The target was an FKBP-type peptidyl-prolyl cis-trans isomerase from Flavicella, possibly a single domain of it: MRVSIFFLCFVFLYSCKDLEPRKPVNLPKKSELQQSIELNKQLFGYEQELIEQYIKLDTLYSYTNSHKGFWYSYIHKKEKGVTPVKGNTVTFEQEILALDGTVLYDKDRIGQRKYVVDKEHITKGLKEGIKLMKVGEEMKFIFSSFVAFRMNGDNEGIIRENEPVICKLKLIEINNN

The starting binder was an antibody Fv: VH: EVKLLESGPGLVAPSESLSITCTISGFSFDLAIISWIRQPPGKGLEWLGVILPFNLKFFNSLFKSRLSITRDNSKSQVFLEMDSLQTDDTAMYYCAKTTIQGTLDYWGQGTSVTVSS VL: EIVMTQSPKFMSTSIGDRVNITCKATQNIKRYLTWYQQKPGQSPQALIFLASSRHTGVPARFTGSGSGTDFTLTINNVKSEDLADYFCLQSYDYPYTFGSGTKLEIK

Predicted structure:
Amino acid sequence: MRVSIFFLCFVFLYSCKDLEPRKPVNLPKKSELQQSIELNKQLFGYEQELIEQYIKLDTLYSYTNSHKGFWYSYIHKKEKGVTPVKGNTVTFEQEILALDGTVLYDKDRIGQRKYVVDKEHITKGLKEGIKLMKVGEEMKFIFSSFVAFRMNGDNEGIIRENEPVICKLKLIEINNN
Amino acid sequence: EVKLLESGPGLVAPSESLSITCTISGFSFDLAIISWIRQPPGKGLEWLGVILPFNLKFFNSLFKSRLSITRDNSKSQVFLEMDSLQTDDTAMYYCAKTTIQGTLDYWGQGTSVTVSS
Amino acid sequence: EIVMTQSPKFMSTSIGDRVNITCKATQNIKRYLTWYQQKPGQSPQALIFLASSRHTGVPARFTGSGSGTDFTLTINNVKSEDLADYFCLQSYDYPYTFGSGTKLEIK
């Protein structure tokens, strides 16, 4: 004589708001290091495409690739003059814009800057870009984030992480000492 | 001058899909960043999502499973699609030009969407 | 995801008064905060971006202050046309999030 005890029904209550689509089958996760390397490659490629598209659309200027992480064009070019060398003190004005044309820092906010070439800390882009300039020239630079404010942005939080910038520079003076 | 104009269906039945078009002029569209925002009647603003150049997209997590945002650069248009509408999806829907720093500096006039039987 | 706590929810004031509206973020958002004004029947308009910069055409009586987690919109010398809803928006990280809003009424 068999006696079967029948058990236990679980009642599950679902609301329509709690229903989720079926998730895909999970693949093995890559290491955190490999995921970080892949993300950095994607971010670098995306920044390059933005800069290239900006240059294409900015038909008023003819840009030269420096191959040092920035591009430049002349707003006002001088045919003759000397460029800064190590140890020179330069005086310059600048304006910094986002790629969408938003003014992040105007020249009144920055004021005139003095910089001793290769003797003081400055962004890599400005360090190399200033060396191209003659007194009285105005230049338009496009700096990749890697030669500008990099992955942390600026100290005031106006320039974002990994943001390329447009920099309009005017070289006012070169002093030898 | 920068202009944005939303165009949508007005009335949608529950469980159906919403499709809204944002038509844009007065700035370079290829580098444009466009956000979608909604406002239920008498309530605050809800950020829905954004589309960046080269089809990079981000969504509000509450809506991510039922939102799609796409762009057509040749037409200067951005499209919002939302599936499985409910009556609480009734709202004014806006598109806005977004600066790189994330300011919604130019808004469309909005299009009213009512979800009702 | 970053929560923006906006206060007050409602405010009634008189012409000529000074009004303060606050937003607090659940984390450091640097200066990536924008204040919007929405007049009755209109789309929102940007007032103050990057915490303290006035948008084009905004009167000087509107000022923004703060950084990090605590932000204030100040309206000096309130005028009848300032009757509106006011919202903050953080744009430090996705998803962007609005404050709940402040309805400003003029007595």

Let's look at the site, numbering sequentially along each chain rather than by an antibody scheme. On one side, heavy-chain CDR-H1 and CDR-H2 met a helical target surface formed by Y46, E49, L50, Q53, Y54 and L57. On the other, CDR-H3 and the light chain met target loops around L99 to L104 and G157 to E163.

All structures and binding changes here were computed, not measured in the lab. Each candidate was made from, and compared with, the best design so far, which I'll call the incumbent.

## Candidate 1

Swapped into the starting design, heavy-chain L31V/F54L was predicted to impair binding severely. Heavy-chain L31 had rested against target Q53, Y54 and L57, and F54 against target Y46, E49 and L50. Smaller side chains may have left this surface poorly covered, but the variant could not be placed reliably, and we can't apportion blame from this pair alone.

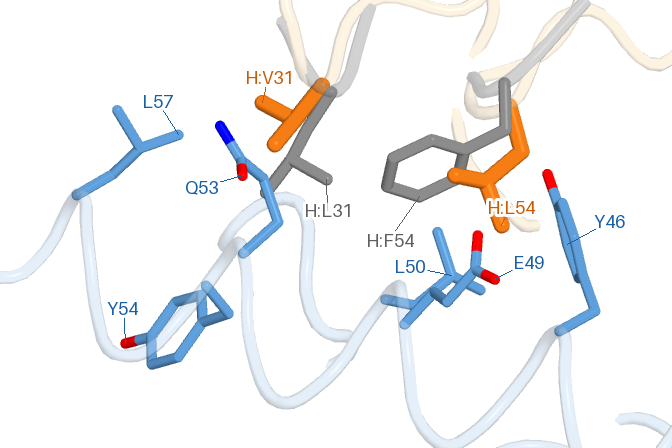
Heavy-chain L31V/F54L laid onto the earlier pose near target Y46, L50, Q53 and Y54, with old side chains gray, new ones orange and target residues blue. Each close-up shows one of several predicted models, with close polar atoms joined by dashes; the description keeps to bonds found in a majority of the models.

## Candidate 2

The predicted consequence of heavy-chain D30Y/L31Y was greatly weakened binding. Two bulky rings replaced the leucine and an aspartate that had hydrogen-bonded to target Q53. Crowding or loss of that bond could have been responsible, but again no trustworthy pose emerged.

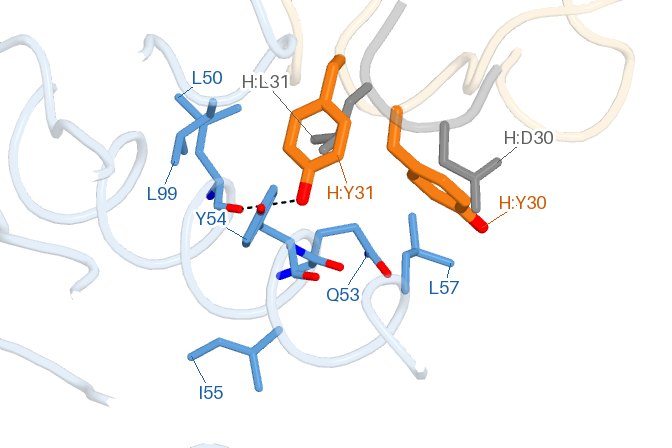
Heavy-chain D30Y/L31Y with target L50, Q53, Y54 and L57.

## Candidate 3

Next came heavy-chain I100F with light-chain A51T, and the computed outcome was an improvement. The isoleucine had packed against target L99 and D100, with a backbone hydrogen bond to D100. In a shifted pose, phenylalanine kept the D100 contacts and added a backbone bond to target R160. Light-chain position 51 made no consistent contact before or after. That makes the ring the likelier contributor, though the edits weren't separated. Both entered the incumbent.

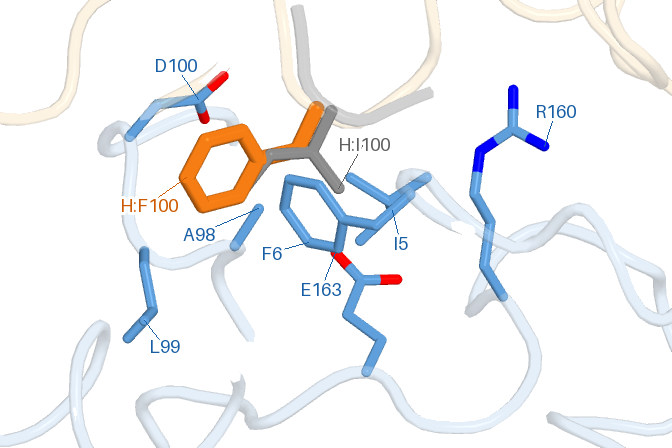
Heavy-chain I100F with target L99, D100 and R160.

## Candidate 4

All told, the heavy-chain F100A variant was expected to bind more weakly. Alanine kept the backbone bond to target D100 but lost the packing there and the bond to R160. The pose moved, and a new salt bridge from light-chain K30 to target E161 evidently didn't compensate. A large side chain probably helped seat this loop, and phenylalanine stayed.

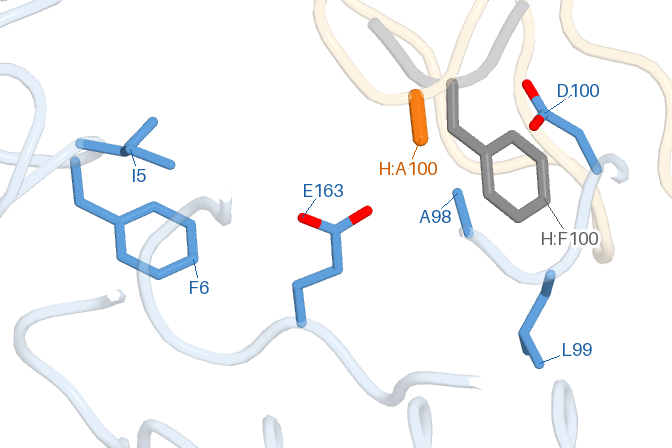
Heavy-chain F100A with target A98, L99 and D100.

## Candidate 5

Modelling light-chain Y92L suggested better binding. Tyrosine and leucine both hydrogen-bonded to target R160 through their own backbone, so the contacts don't explain the gain. The leucine was carried forward.

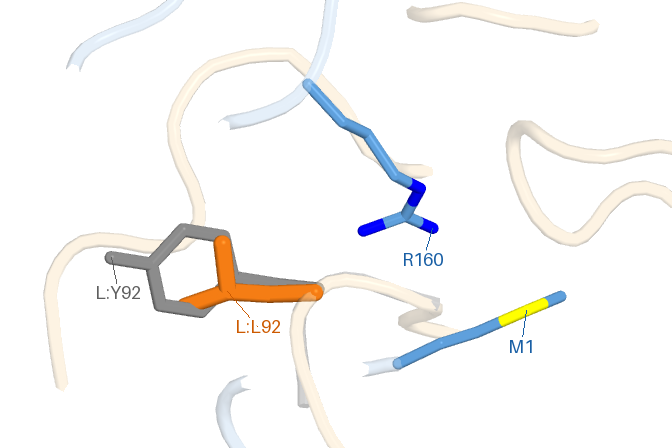
Light-chain Y92L with target M1 and R160.

## Candidate 6

Put into the incumbent, heavy-chain T99R sharply impaired predicted binding. Threonine had only grazed target D100 and T102, whereas arginine reached the backbone of target I158. The pose shifted, and although heavy-chain K97 gained a salt bridge to target D100, heavy-chain F100 lost its backbone bond to that residue and its packing on L99. The long side chain seems to have dislodged its neighbor.

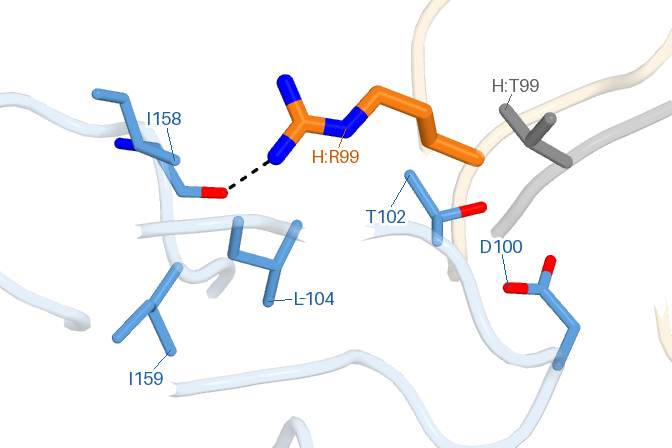
Heavy-chain T99R with target D100, T102 and I158.

## Candidate 7

For heavy-chain L31P, the computed consequence was much weaker binding. Leucine had covered target L50, Q53, Y54 and L57; proline merely brushed Q53. The binder moved, and heavy-chain D30 lost its hydrogen bond to target Q53. Proline is short and constrains the backbone, so both reach and loop shape may have suffered.

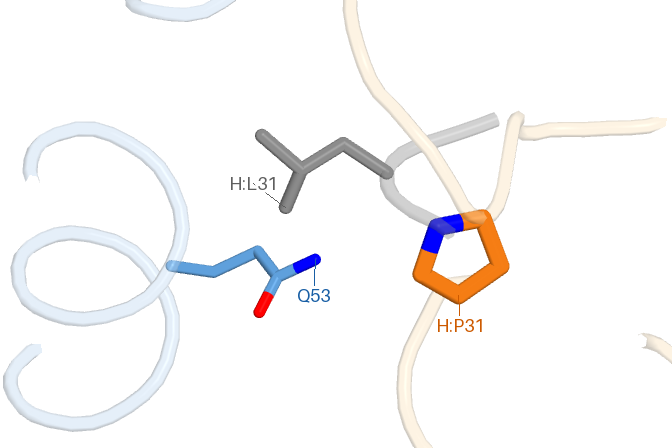
Heavy-chain L31P near target Q53, with the old binder laid onto the new pose.

## Candidate 8

The next edit was light-chain S53R, and predicted binding improved. Serine had made no lasting contact, while arginine hydrogen-bonded to the backbone of target V103 and L104. Its length and hydrogen-bond donors suit exposed backbone carbonyls, which plausibly explains the gain. It also sat near the positive target R109, but light-chain R31 no longer did, so one possible repulsion replaced another. This became the incumbent.

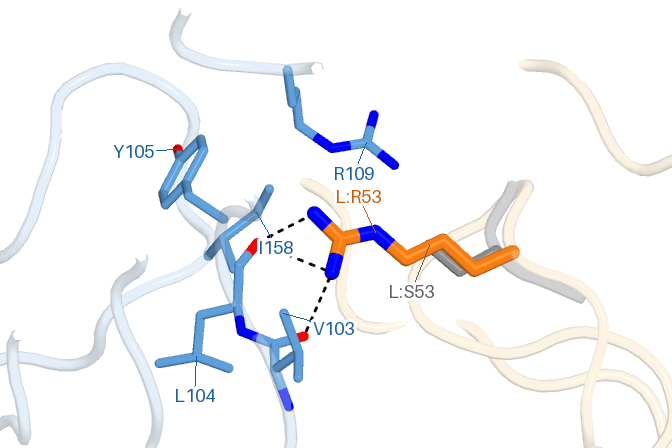
Light-chain S53R with target V103, L104 and R109.

## Candidate 9

On balance, the light-chain D93S variant was predicted to bind no differently. Aspartate had scarcely reached target R2, and serine, in an altered pose, lay against target Y14. Neither contact appeared to matter much, and the incumbent stood.

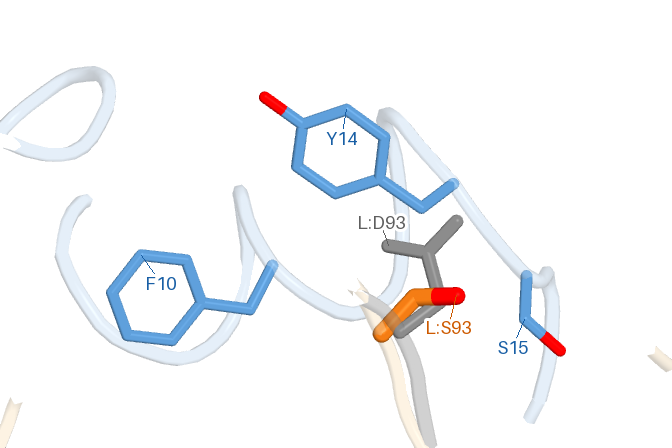
Light-chain D93S near target F10, Y14 and S15, with the old binder laid onto the new pose.

## Candidate 10

Evaluating light-chain L92M suggested essentially unchanged binding. The backbone bond to target R160 survived, as we might expect of a bond that doesn't use the side chain. Nearby, light-chain R31 and L50 gained packing on target E156 and I158 respectively, while light-chain Y32 lost a hydrogen bond to the I158 backbone. Leucine was retained.

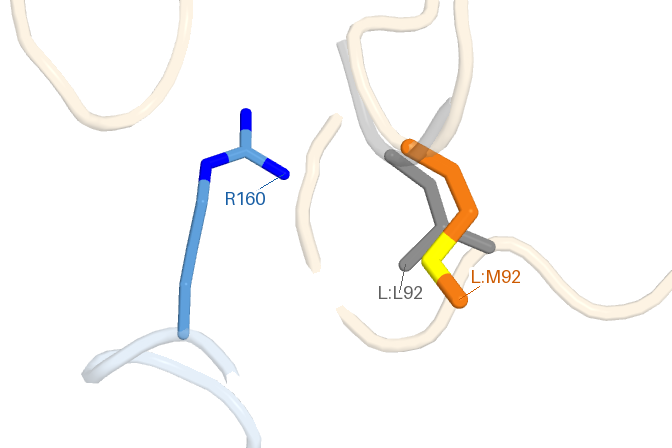
Light-chain L92M with target R160.

## Candidate 11

Swapped in again, now alongside light-chain R53, heavy-chain T99R was predicted to impair binding badly. In place of threonine's glancing contacts, arginine bonded to the target I158 backbone and formed a salt bridge with target E163. But the pose moved, and heavy-chain F100 again lost its hold on target L99 and D100. Attractive new bonds apparently could not pay for that disruption.

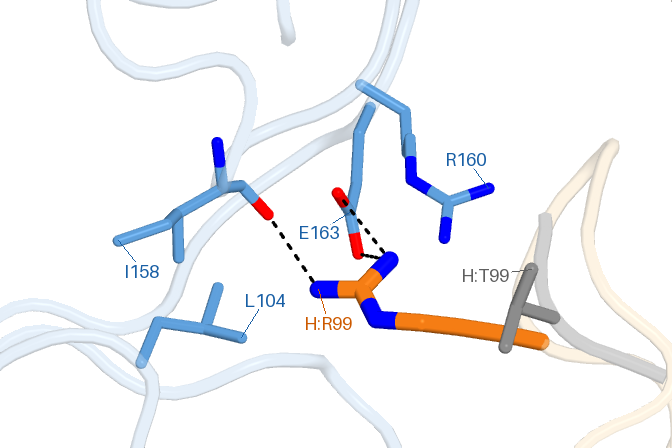
Heavy-chain T99R near target I158, R160 and E163, with the old binder laid onto the new pose.

## Candidate 12

The modelled consequence of heavy-chain Q101R was strengthened binding. Glutamine had packed on target L104 and hydrogen-bonded to I158, R160 and E163. With some shift in pose, arginine kept those partners and turned the E163 bond into a salt bridge, which presumably outweighed sitting close to the positive target R160. Notice that, unlike at heavy-chain position 99, arginine here built on an existing network. It joined the incumbent.

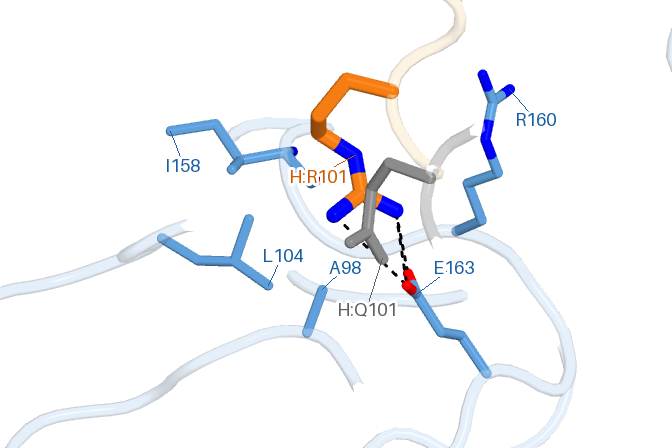
Heavy-chain Q101R with target L104, I158, R160 and E163.

## Candidate 13

Heavy-chain F54L was then tried alone, and the prediction was no real change. Leucine still packed on target Y46 and E49, though it lost the ring's contacts with L50 and Q53. This points toward heavy-chain L31V as the trouble in the first candidate, although the background had changed since. Phenylalanine remained.

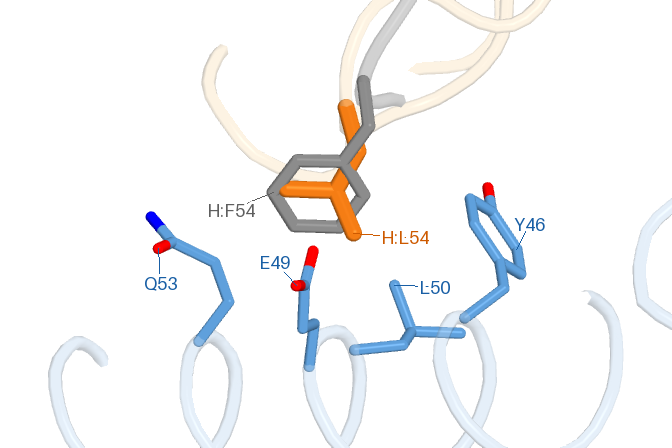
Heavy-chain F54L with target Y46, E49, L50 and Q53.

## Candidate 14

Altogether, the variant combining heavy-chain L56I and light-chain R31D was expected to bind far more weakly. Isoleucine packed on target Y46, as leucine had. The arginine had only skimmed target E156 to I158, whereas aspartate formed a salt bridge with target R160. The pose shifted, breaking hydrogen bonds from heavy-chain D30 to target Q53 and from heavy-chain P53 to target Y46. The charge reversal may have pulled the binder askew, but neither edit was tested alone, and neither was kept.

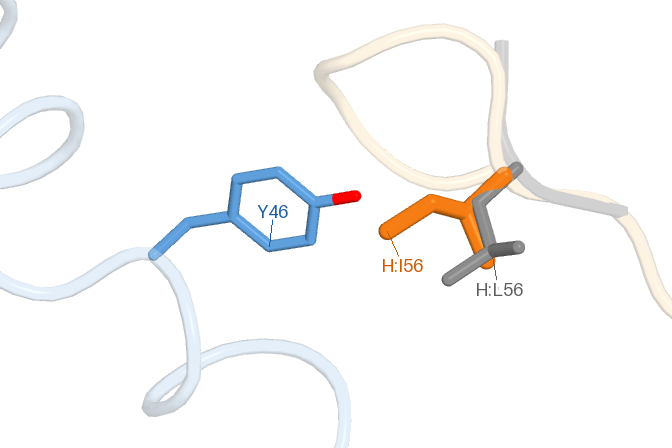
Heavy-chain L56I near target Y46, with the old binder laid onto the new pose.

## Candidate 15

Modelling heavy-chain R101P suggested far poorer binding. No dependable pose was found, so we can only infer why. Proline cannot replace arginine's salt bridge to target E163 or its hydrogen bond to the I158 backbone, and it might also distort CDR-H3. Arginine stayed.

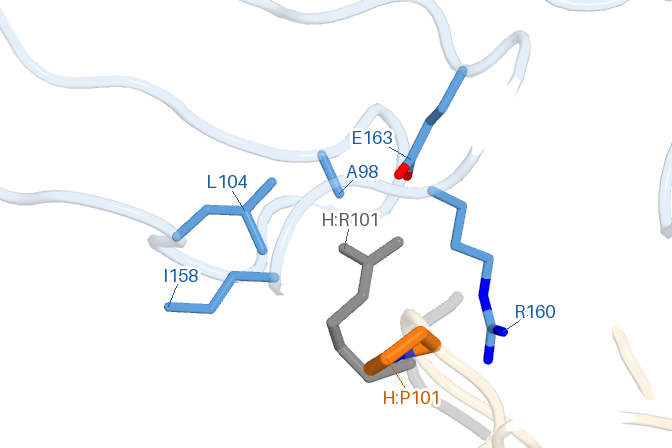
Heavy-chain R101P laid onto the earlier pose near target L104, I158, R160 and E163.

## Candidate 16

Introduced into the incumbent, light-chain P95H did not appreciably alter predicted binding. Neither residue held a contact with the target. The pose did move, with heavy-chain P53 trading target Y46 and L50 for L43, and heavy-chain F100 meeting target L43 and F44. With no net benefit, the edit was left behind.

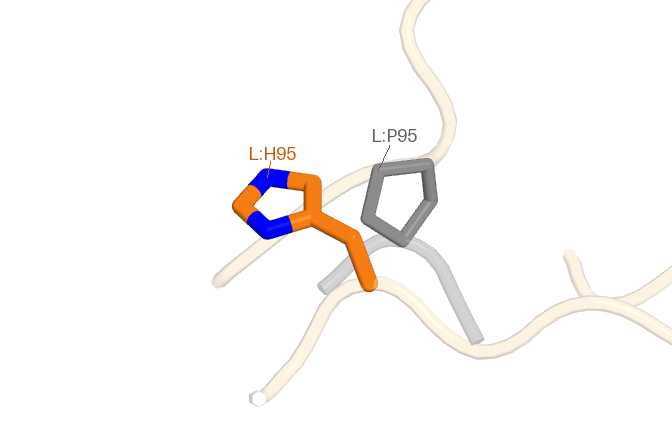
Light-chain P95H, with the old binder laid onto the new pose and no target residue close enough to draw.

## What this target wants

The best design was candidate 12, carrying heavy-chain I100F/Q101R and light-chain A51T/S53R/Y92L. It had a confidently modelled interface and was predicted to bind far better than the start.

Its sequence was: VH: EVKLLESGPGLVAPSESLSITCTISGFSFDLAIISWIRQPPGKGLEWLGVILPFNLKFFNSLFKSRLSITRDNSKSQVFLEMDSLQTDDTAMYYCAKTTFRGTLDYWGQGTSVTVSS VL: EIVMTQSPKFMSTSIGDRVNITCKATQNIKRYLTWYQQKPGQSPQALIFLTSRRHTGVPARFTGSGSGTDFTLTINNVKSEDLADYFCLQSLDYPYTFGSGTKLEIK

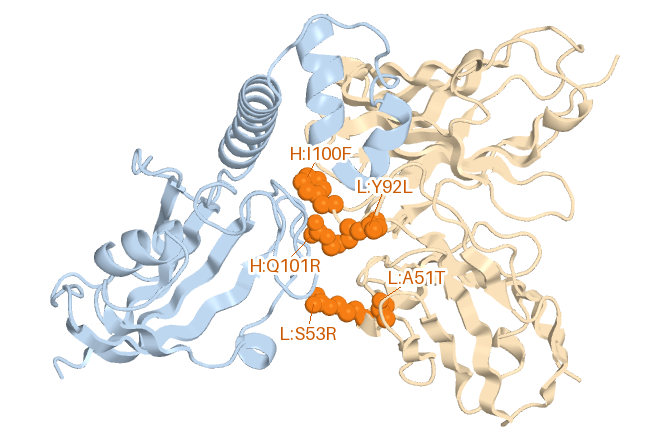
The final complex, with the target pale blue, the binder pale orange and side chains that differ from the start as orange spheres.

So what did the predictions favor? Against the target's helical surface, they favored keeping leucine at heavy-chain 31, beside the D30 that bonded to target Q53. Heavy-chain P53 and L56 also met this surface, and heavy-chain 54 accepted either phenylalanine or leucine.

At the target's loops, they favored a large hydrophobic residue at heavy-chain 100 against target L99 and D100, arginine at heavy-chain 101 for target E163, and arginine at light-chain 53 for the backbone of target V103 and L104. Target R160 was a hub, held by light-chain Y32 and Y96 and by the backbones of both CDR3 loops. At light-chain 92, leucine beat tyrosine and methionine did about as well as leucine.

The predictions argued against proline at heavy-chain 31 or 101, alanine at 100 and arginine at 99. Valine or tyrosine at heavy-chain 31, tyrosine at heavy-chain 30, and light-chain R31D with heavy-chain L56I remain suspect, having been tried only in pairs. Above all, they favored new bonds that left the existing hold on both the helix and the loops intact.